Edits to a minibinder against a Pseudomonadota deaminase domain

The target was a CMP/dCMP-type deaminase domain-containing protein from Pseudomonadota.

Target sequence: MTSRHDQYGMDEARVSQRYSKDPSTQVGCAIIGPGGEVRAKGRNGFPRGCRDDVEIYVDRPRKHLRVTHAEANAVAAAARVGTPLAGSTAYVTAPCCSQCAALLIQAGIVRVVWPAGAELRADWAASAAEARTLFIEAGVQFEELDYAF

Starting binder sequence: QRFEDMSPMEQLRVVNKNPPSSPEQFQERMDVFRLAADYFDDEGEAREELERRLLRAMRDYMDRYGPENQ

The two are predicted to dock like this:
Amino acid sequence: MTSRHDQYGMDEARVSQRYSKDPSTQVGCAIIGPGGEVRAKGRNGFPRGCRDDVEIYVDRPRKHLRVTHAEANAVAAAARVGTPLAGSTAYVTAPCCSQCAALLIQAGIVRVVWPAGAELRADWAASAAEARTLFIEAGVQFEELDYAF
Amino acid sequence: QRFEDMSPMEQLRVVNKNPPSSPEQFQERMDVFRLAADYFDDEGEAREELERRLLRAMRDYMDRYGPENQ
Repeated sequence: MTSRHDQYGMDEARVSQRYSKDPSTQVGCAIIGPGGEVRAKGRNGFPRGCRDDVEIYVDRPRKHLRVTHAEANAVAAAARVGTPLAGSTAYVTAPCCSQCAALLIQAGIVRVVWPAGAELRADWAASAAEARTLFIEAGVQFEELDYAF
Repeated sequence: QRFEDMSPMEQLRVVNKNPPSSPEQFQERMDVFRLAADYFDDEGEAREELERRLLRAMRDYMDRYGPENQ
């Protein structure tokens, strides 16, 4: 896949990122099929219909119990309408956590791309390192993209 | 009610209702909310300093981007 396709895929993920209701941490995801078509998009947030008040977003323990990551929301969106994801590439505006890596693997994602140079808190960095290990074991390609925001 | 007389949580609700319209405003609002999360998460000795910083950050944000003073 060319660098130009990856720039486009990340642009789609960035659009989703902007609509995250989490005012302190915004992540977007776009899942693109082999033909270049957008198959699913997601952003981090609370489940549909659940309270999303600012009080919850600044209460870190409670937020972490309730929040669904952008990747998970993209996969759930595809499942909701019956869109196949197998063979696709996932573009995420931040490195995957280990749980989302597992989900993308199980959904049949074959390649994952995120921006180079992300600065992460230690707990996220550890989870992202395990995510890379899972991708290696599962034969899922992963790449860091030199992406201009 | 005047903005500065509101509790920190009430002020955050006002900041949250003011949608960002530029990349610069997006980043500044995120910085305010990251500081807010630090404040509400702190149960120890930094809490008074975090509150002072948060109240100032929210006031500065609304002075720059708010529709008018309260």

All structures and binding effects described here came from computation, and none was measured.

The first variant carried F40A, in the binder's second helix, where F40 had rested against target V58. The prediction was that, should this edit be made, recognition of the target would continue about unaltered. A40 only grazed V58, suggesting that the ring was dispensable. The starting design remained the incumbent.

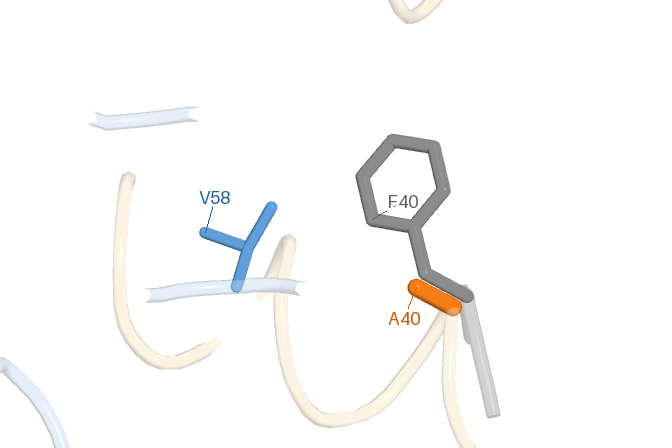
F40A beside target V58, with the old side chain gray, the new one orange and the target blue. In every panel, a dashed line is a polar contact in that particular model; some don't hold up in repeat predictions, and the text doesn't count them.

A37Y enlarged a second-helix alanine that lay against target V58 and R60. The edit was expected to lower affinity and was dropped. The variant could not be placed reliably on the target, perhaps because tyrosine crowded a close approach between the proteins.

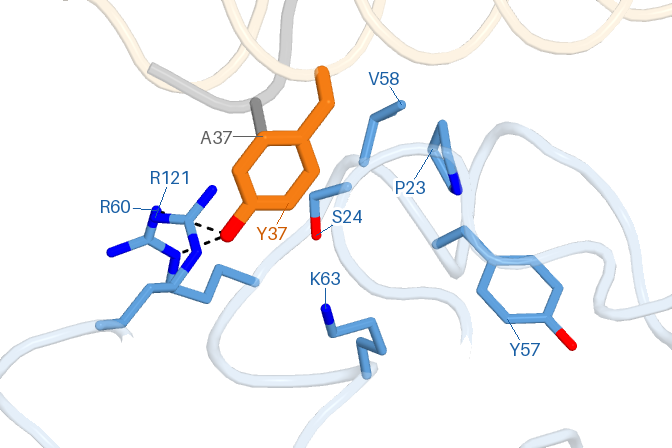
A37Y with target P23, S24, V58, R60 and K63.

M30L/R34Q/A37V altered the second helix. Binder M30 had brushed target P23, S24 and Q26, R34 had hydrogen-bonded to the S24 backbone, and A37 had touched V58 and R60. With these edits made, predicted binding went down. No dependable pose emerged to show which was responsible, and the incumbent stayed.

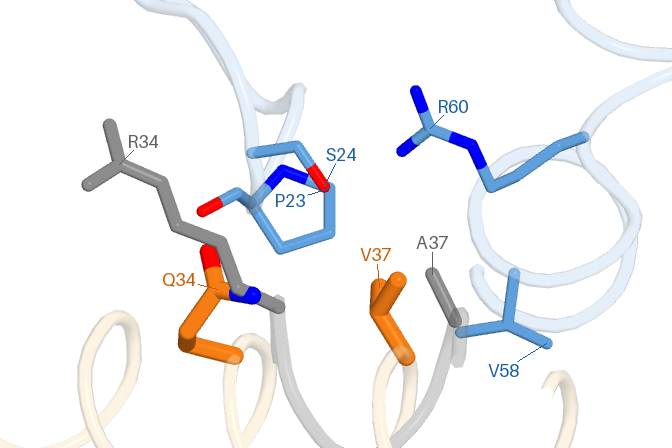
A37V and R34Q with target P23, S24, V58 and R60.

R34P replaced the binder arginine that lay on target S24 and bonded to its backbone. The computed verdict was that it weakened binding, and it was discarded. The pose was uncertain, but proline cannot donate that hydrogen bond and may also have distorted the second helix.

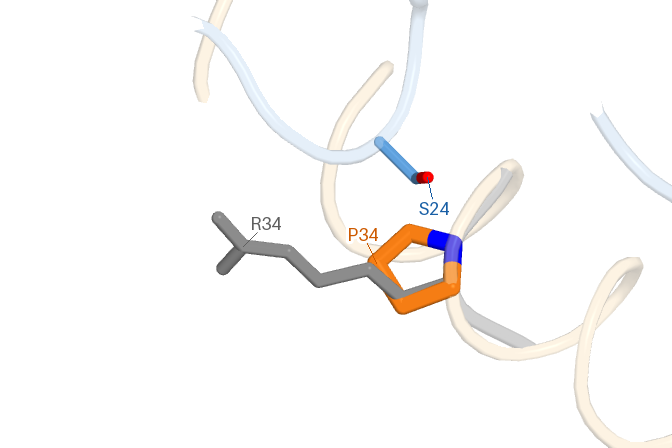
R34P, laid onto the earlier design's pose, beside target S24.

Logged F33M, at a second-helix ring that had contacted target P23, S24, V54 and V58. Predicted affinity: roughly maintained. M33 still reached P23 and V54, while binder P19, F26 and A37 picked up target Y19, Q17 and P23, respectively. A flexible hydrophobic side chain apparently sufficed here, though the incumbent kept phenylalanine.

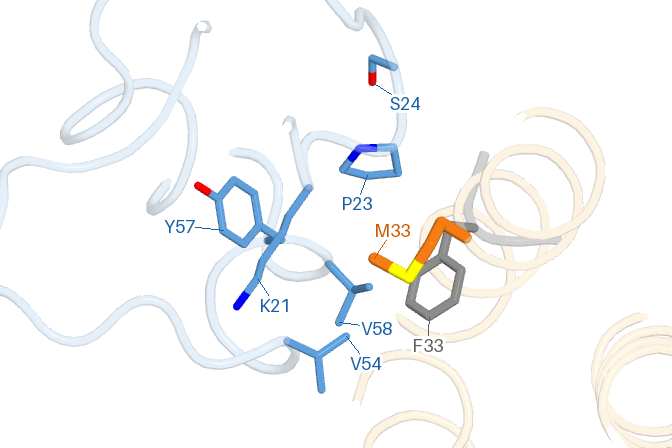
F33M with target K21, P23, S24, V54 and V58.

R13W replaced a first-helix arginine that had formed a salt bridge with target E55. Set against the incumbent, the variant was inferior in modelled binding and was not kept. It had no trustworthy pose. Loss of the charge pair was a plausible cause, as was the bulk of the indole.

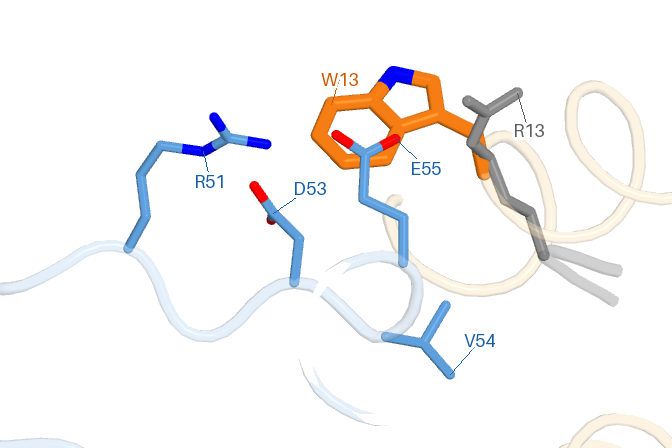
R13W with target R51, D53, V54 and E55.

N16D put a negative charge on the first helix, where asparagine had leaned on target V54. Should this edit be made, the prediction ran, recognition would improve greatly. D16 kept that contact, hydrogen-bonded to the V54 backbone and formed a salt bridge with target K21. The pose shifted, bringing binder M30 onto K21 and A37 onto target P23, while binder F33 left P23 and S24. The carboxylate, nearly the same size as the amide, probably anchored the binder by engaging the lysine and the backbone at once. This variant became the incumbent.

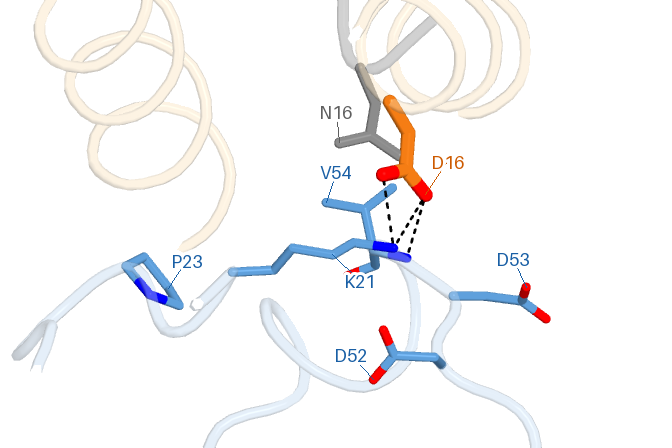
N16D with target K21, P23, D52, D53 and V54.

L12A/D16A/A37L touched both helices. Binder L12 had covered target V54 and V58, D16 had held K21 and V54, and A37 had met target P23 and V58. The edits were expected to lower affinity sharply and were rejected. No reliable pose was obtained. Removing the aspartate likely mattered, but its effect could not be separated from the others.

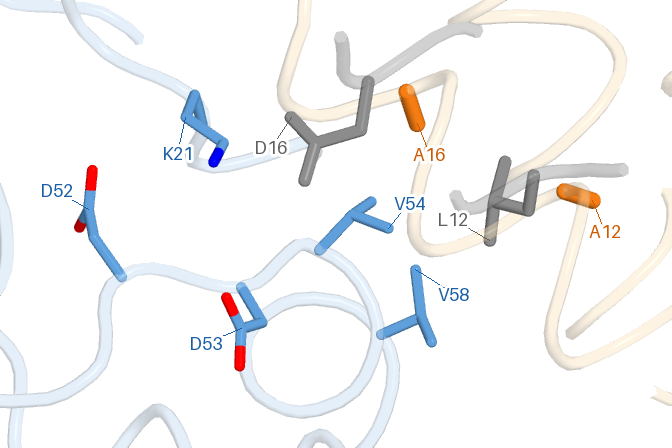
D16A and L12A, laid onto the earlier design's pose, with target K21, V54 and V58.

F40N placed a small polar side chain where the binder's ring had lain on target V58. With this edit made, predicted binding went up. N40 hydrogen-bonded to the V58 backbone, binder A36 settled against V58, and A37 and D41 met target R60, although A37 left target P23. Since alanine had made little difference in the starting design, the gain probably came from the new bond more than from losing the ring. F40N joined N16D in the incumbent.

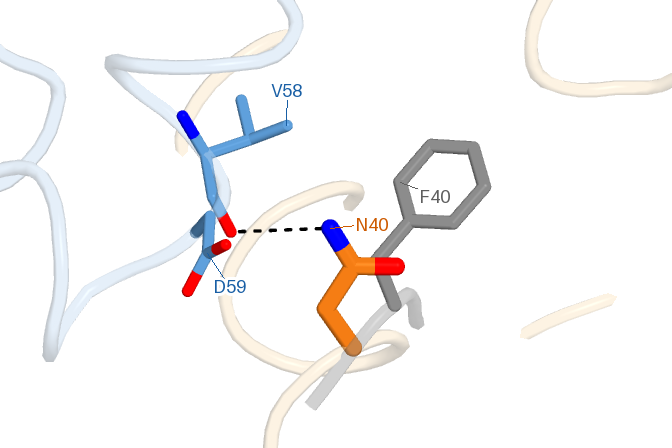
F40N with target V58 and D59.

F26D replaced a ring early in the second helix that had rested on target R18 and Q26. The forecast was weaker binding, and the incumbent stood. D26 found no lasting partner, and the salt bridge from binder D16 to target K21 disappeared. Aspartate was probably too short and polar to replace the ring's packing, despite the arginine in this patch.

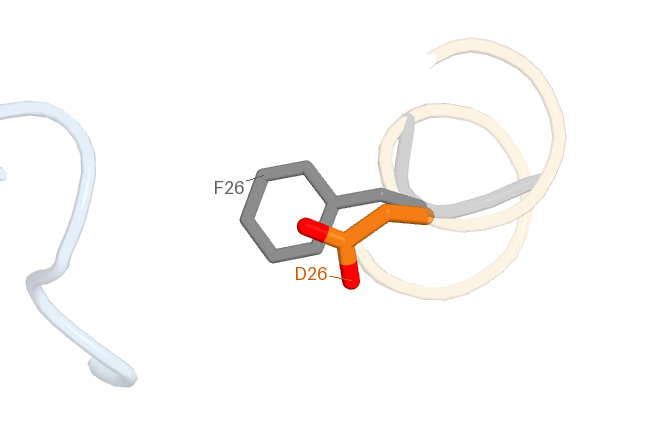
F26D, with the old binder laid onto the new pose and no target residue near enough to draw.

Logged M9R/F33I/A37E. Binder M9, in the first helix, had touched target E55, F33 had touched K21 and V54, and A37 had touched V58 and R60. Predicted affinity: much worsened, so nothing was kept. R9 scarcely reached E55, and I33 traded K21 for target P23. E37 formed salt bridges with target R60 and K63 and a hydrogen bond to S24, but sat near the like-charged D22. Binder D16 lost its bonds to K21 and V54, which may have outweighed those additions.

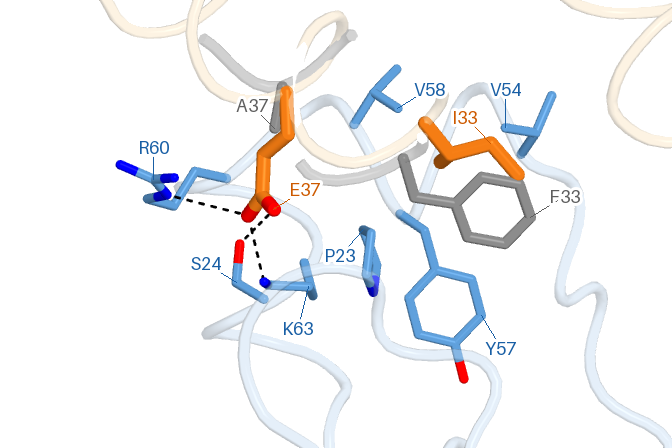
A37E and F33I with target P23, S24, V54, R60 and K63.

S7P/F26L/F33W changed a binder loop serine with no stable target contact, the ring on target R18 and Q26, and the ring on K21 and V54. Compared with the incumbent, its computed binding was far inferior, and it was set aside. L26 touched target R18 and Y19, and W33 retained K21 and V54. Binder M9 lost E55, and M30 lost Q26. These modest contact changes did not explain so large a drop.

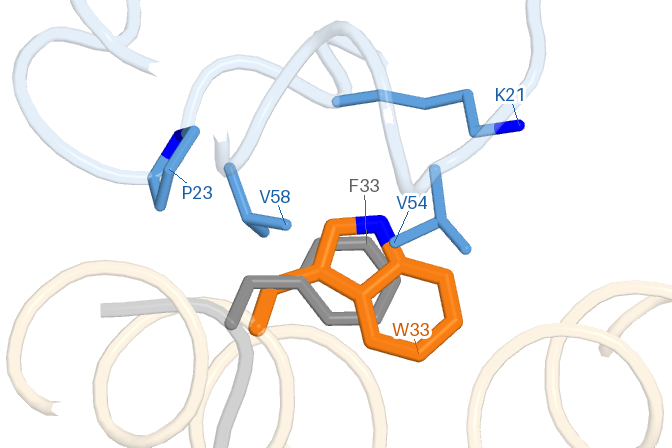
F33W with target K21, P23, V54 and V58.

F26E/M30Y/A36I lay along the second helix, where F26 had met target R18 and Q26, M30 had met K21 and Q26, and A36 had met V58. Were these edits made, recognition was predicted to deteriorate severely. E26 held no steady contact, Y30 moved to target P23, and I36 stayed on V58. Binder D16 lost its salt bridge and backbone bond, suggesting that changes on one helix could unseat the anchor on the other. The incumbent was unchanged.

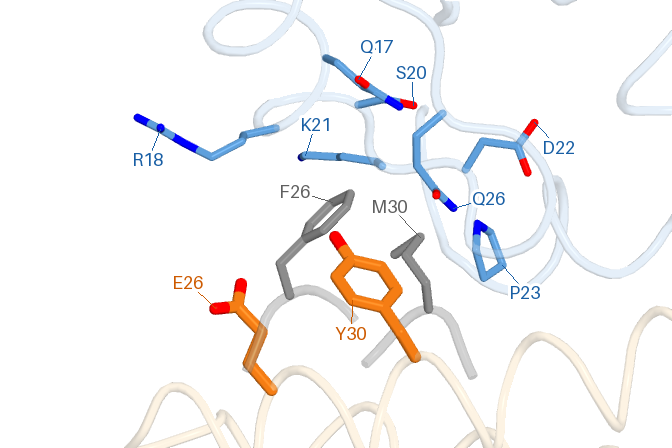
M30Y and F26E with target R18, K21, P23 and Q26.

P23S/F33L/A37Y also altered the second helix. The binder's own P23 had skimmed target R18, F33 had lain on K21 and V54, and A37 on V58 and R60. The combination was expected to lower affinity greatly and was dropped. S23 grazed target Y19, and L33 kept only V54. Y37 spread across target P23, S24 and V58 and hydrogen-bonded to R60 and K63. That broader footprint apparently did not repay the losses, which included the D16 salt bridge and packing against target Q26.

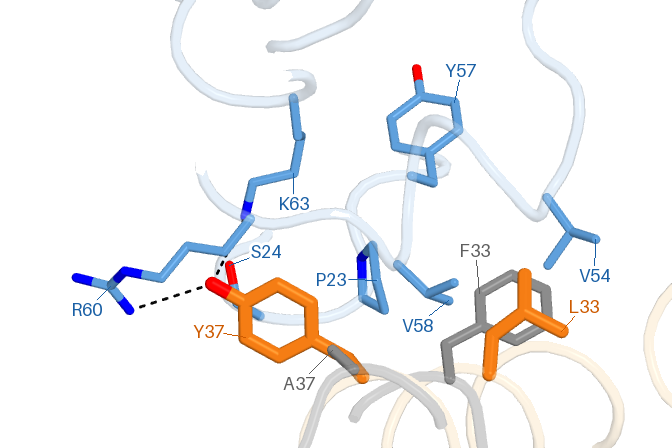
A37Y and F33L with target P23, S24, V54, V58, R60 and K63.

D16I/P23Q/A37W replaced the binder aspartate bonded to target K21 and V54, the proline near R18, and the alanine against V58 and R60. With these edits made, modelled binding went down steeply, and no credible pose remained. Isoleucine could not supply the aspartate's polar bonds, and tryptophan may have been too bulky, but neither effect was isolated. None was carried forward.

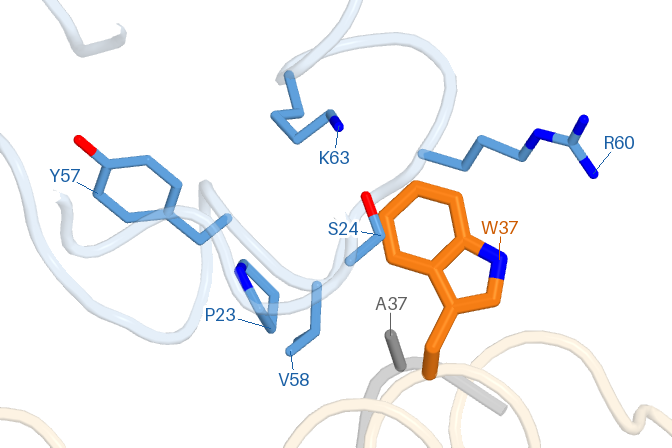
A37W with target P23, S24, V58, R60 and K63.

D16E lengthened the binder side chain that paired with target K21 and the V54 backbone. The prediction was that it weakened binding, so aspartate stayed. E16 kept the backbone bond and touched target D53 but made no salt bridge, while binder F26 came away from R18 and Q26. Reach seemed to matter here as well as charge.

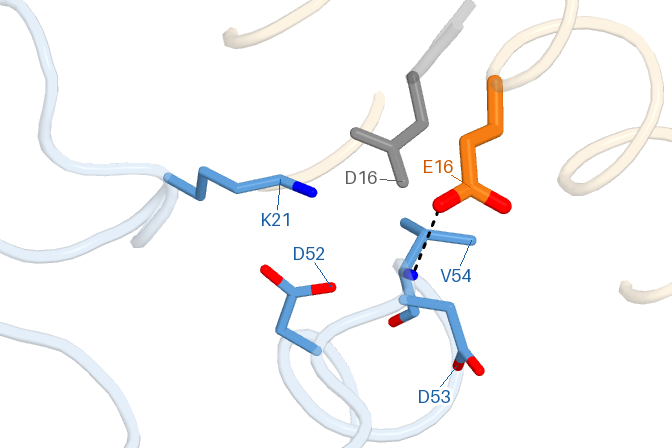
D16E with target K21, D52, D53 and V54.

Logged V14A/F26Y/V32I. Binder V14 and V32, in the first and second helices, had made no persistent target contact, whereas F26 had rested on target R18 and Q26. Predicted affinity: improved. Y26 stayed on R18 and hydrogen-bonded to the backbones of target Q17 and S20. Binder M30 gained target D22 and F33 gained target P23, although binder R29 approached the like-charged K21. With A14 and I32 still making no steady contact, the tyrosine hydroxyl was a plausible contributor, but no variant tested it alone. All three edits entered the incumbent.

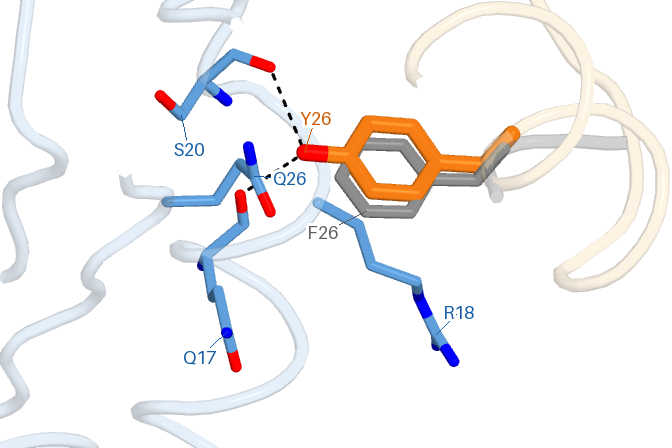
F26Y with target Q17, R18, S20 and Q26.

The best design overall carried V14A/N16D/F26Y/V32I/F40N. It was predicted to bind far better than the start, with a confidently modelled interface.

Final binder sequence: QRFEDMSPMEQLRAVDKNPPSSPEQYQERMDIFRLAADYNDDEGEAREELERRLLRAMRDYMDRYGPENQ

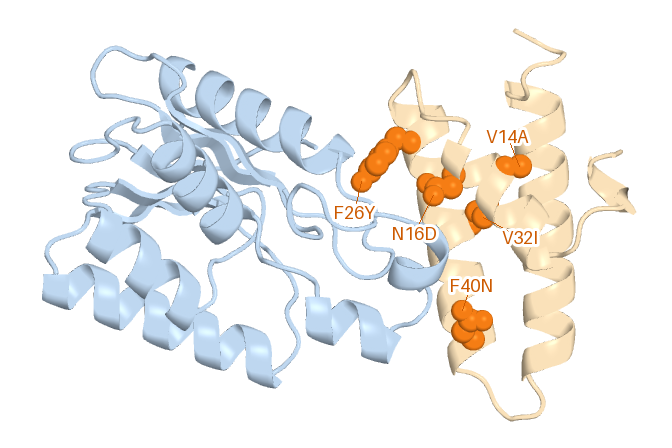
The final complex, with the target pale blue, the binder pale orange and side chains that differ from the start as orange spheres.

Above all, the predictions favored aspartate at binder position 16, where it reached both target K21 and the V54 backbone. They also favored other side chains that bonded to exposed target backbone: asparagine at 40 for V58 and, within a combined edit, tyrosine at 26 for Q17 and S20. Around these, hydrophobic binder residues L12, M30, F33, A36 and A37 covered target K21, P23, V54 and V58, with methionine tolerated at 33 in the starting design. Binder R13 paired with target E55, R34 bonded to the backbone of target P23 and S24, and D38 and D41 paired with target R60.

The predictions disfavored lengthening or removing the acid at binder position 16, an acid at 26, tryptophan at 13 and proline at 34. Every variant that enlarged A37 fared worse, although only tyrosine was tried alone. Extra contacts were no guarantee of better predicted binding, and no variant that gave up the salt bridge to target K21 came out ahead.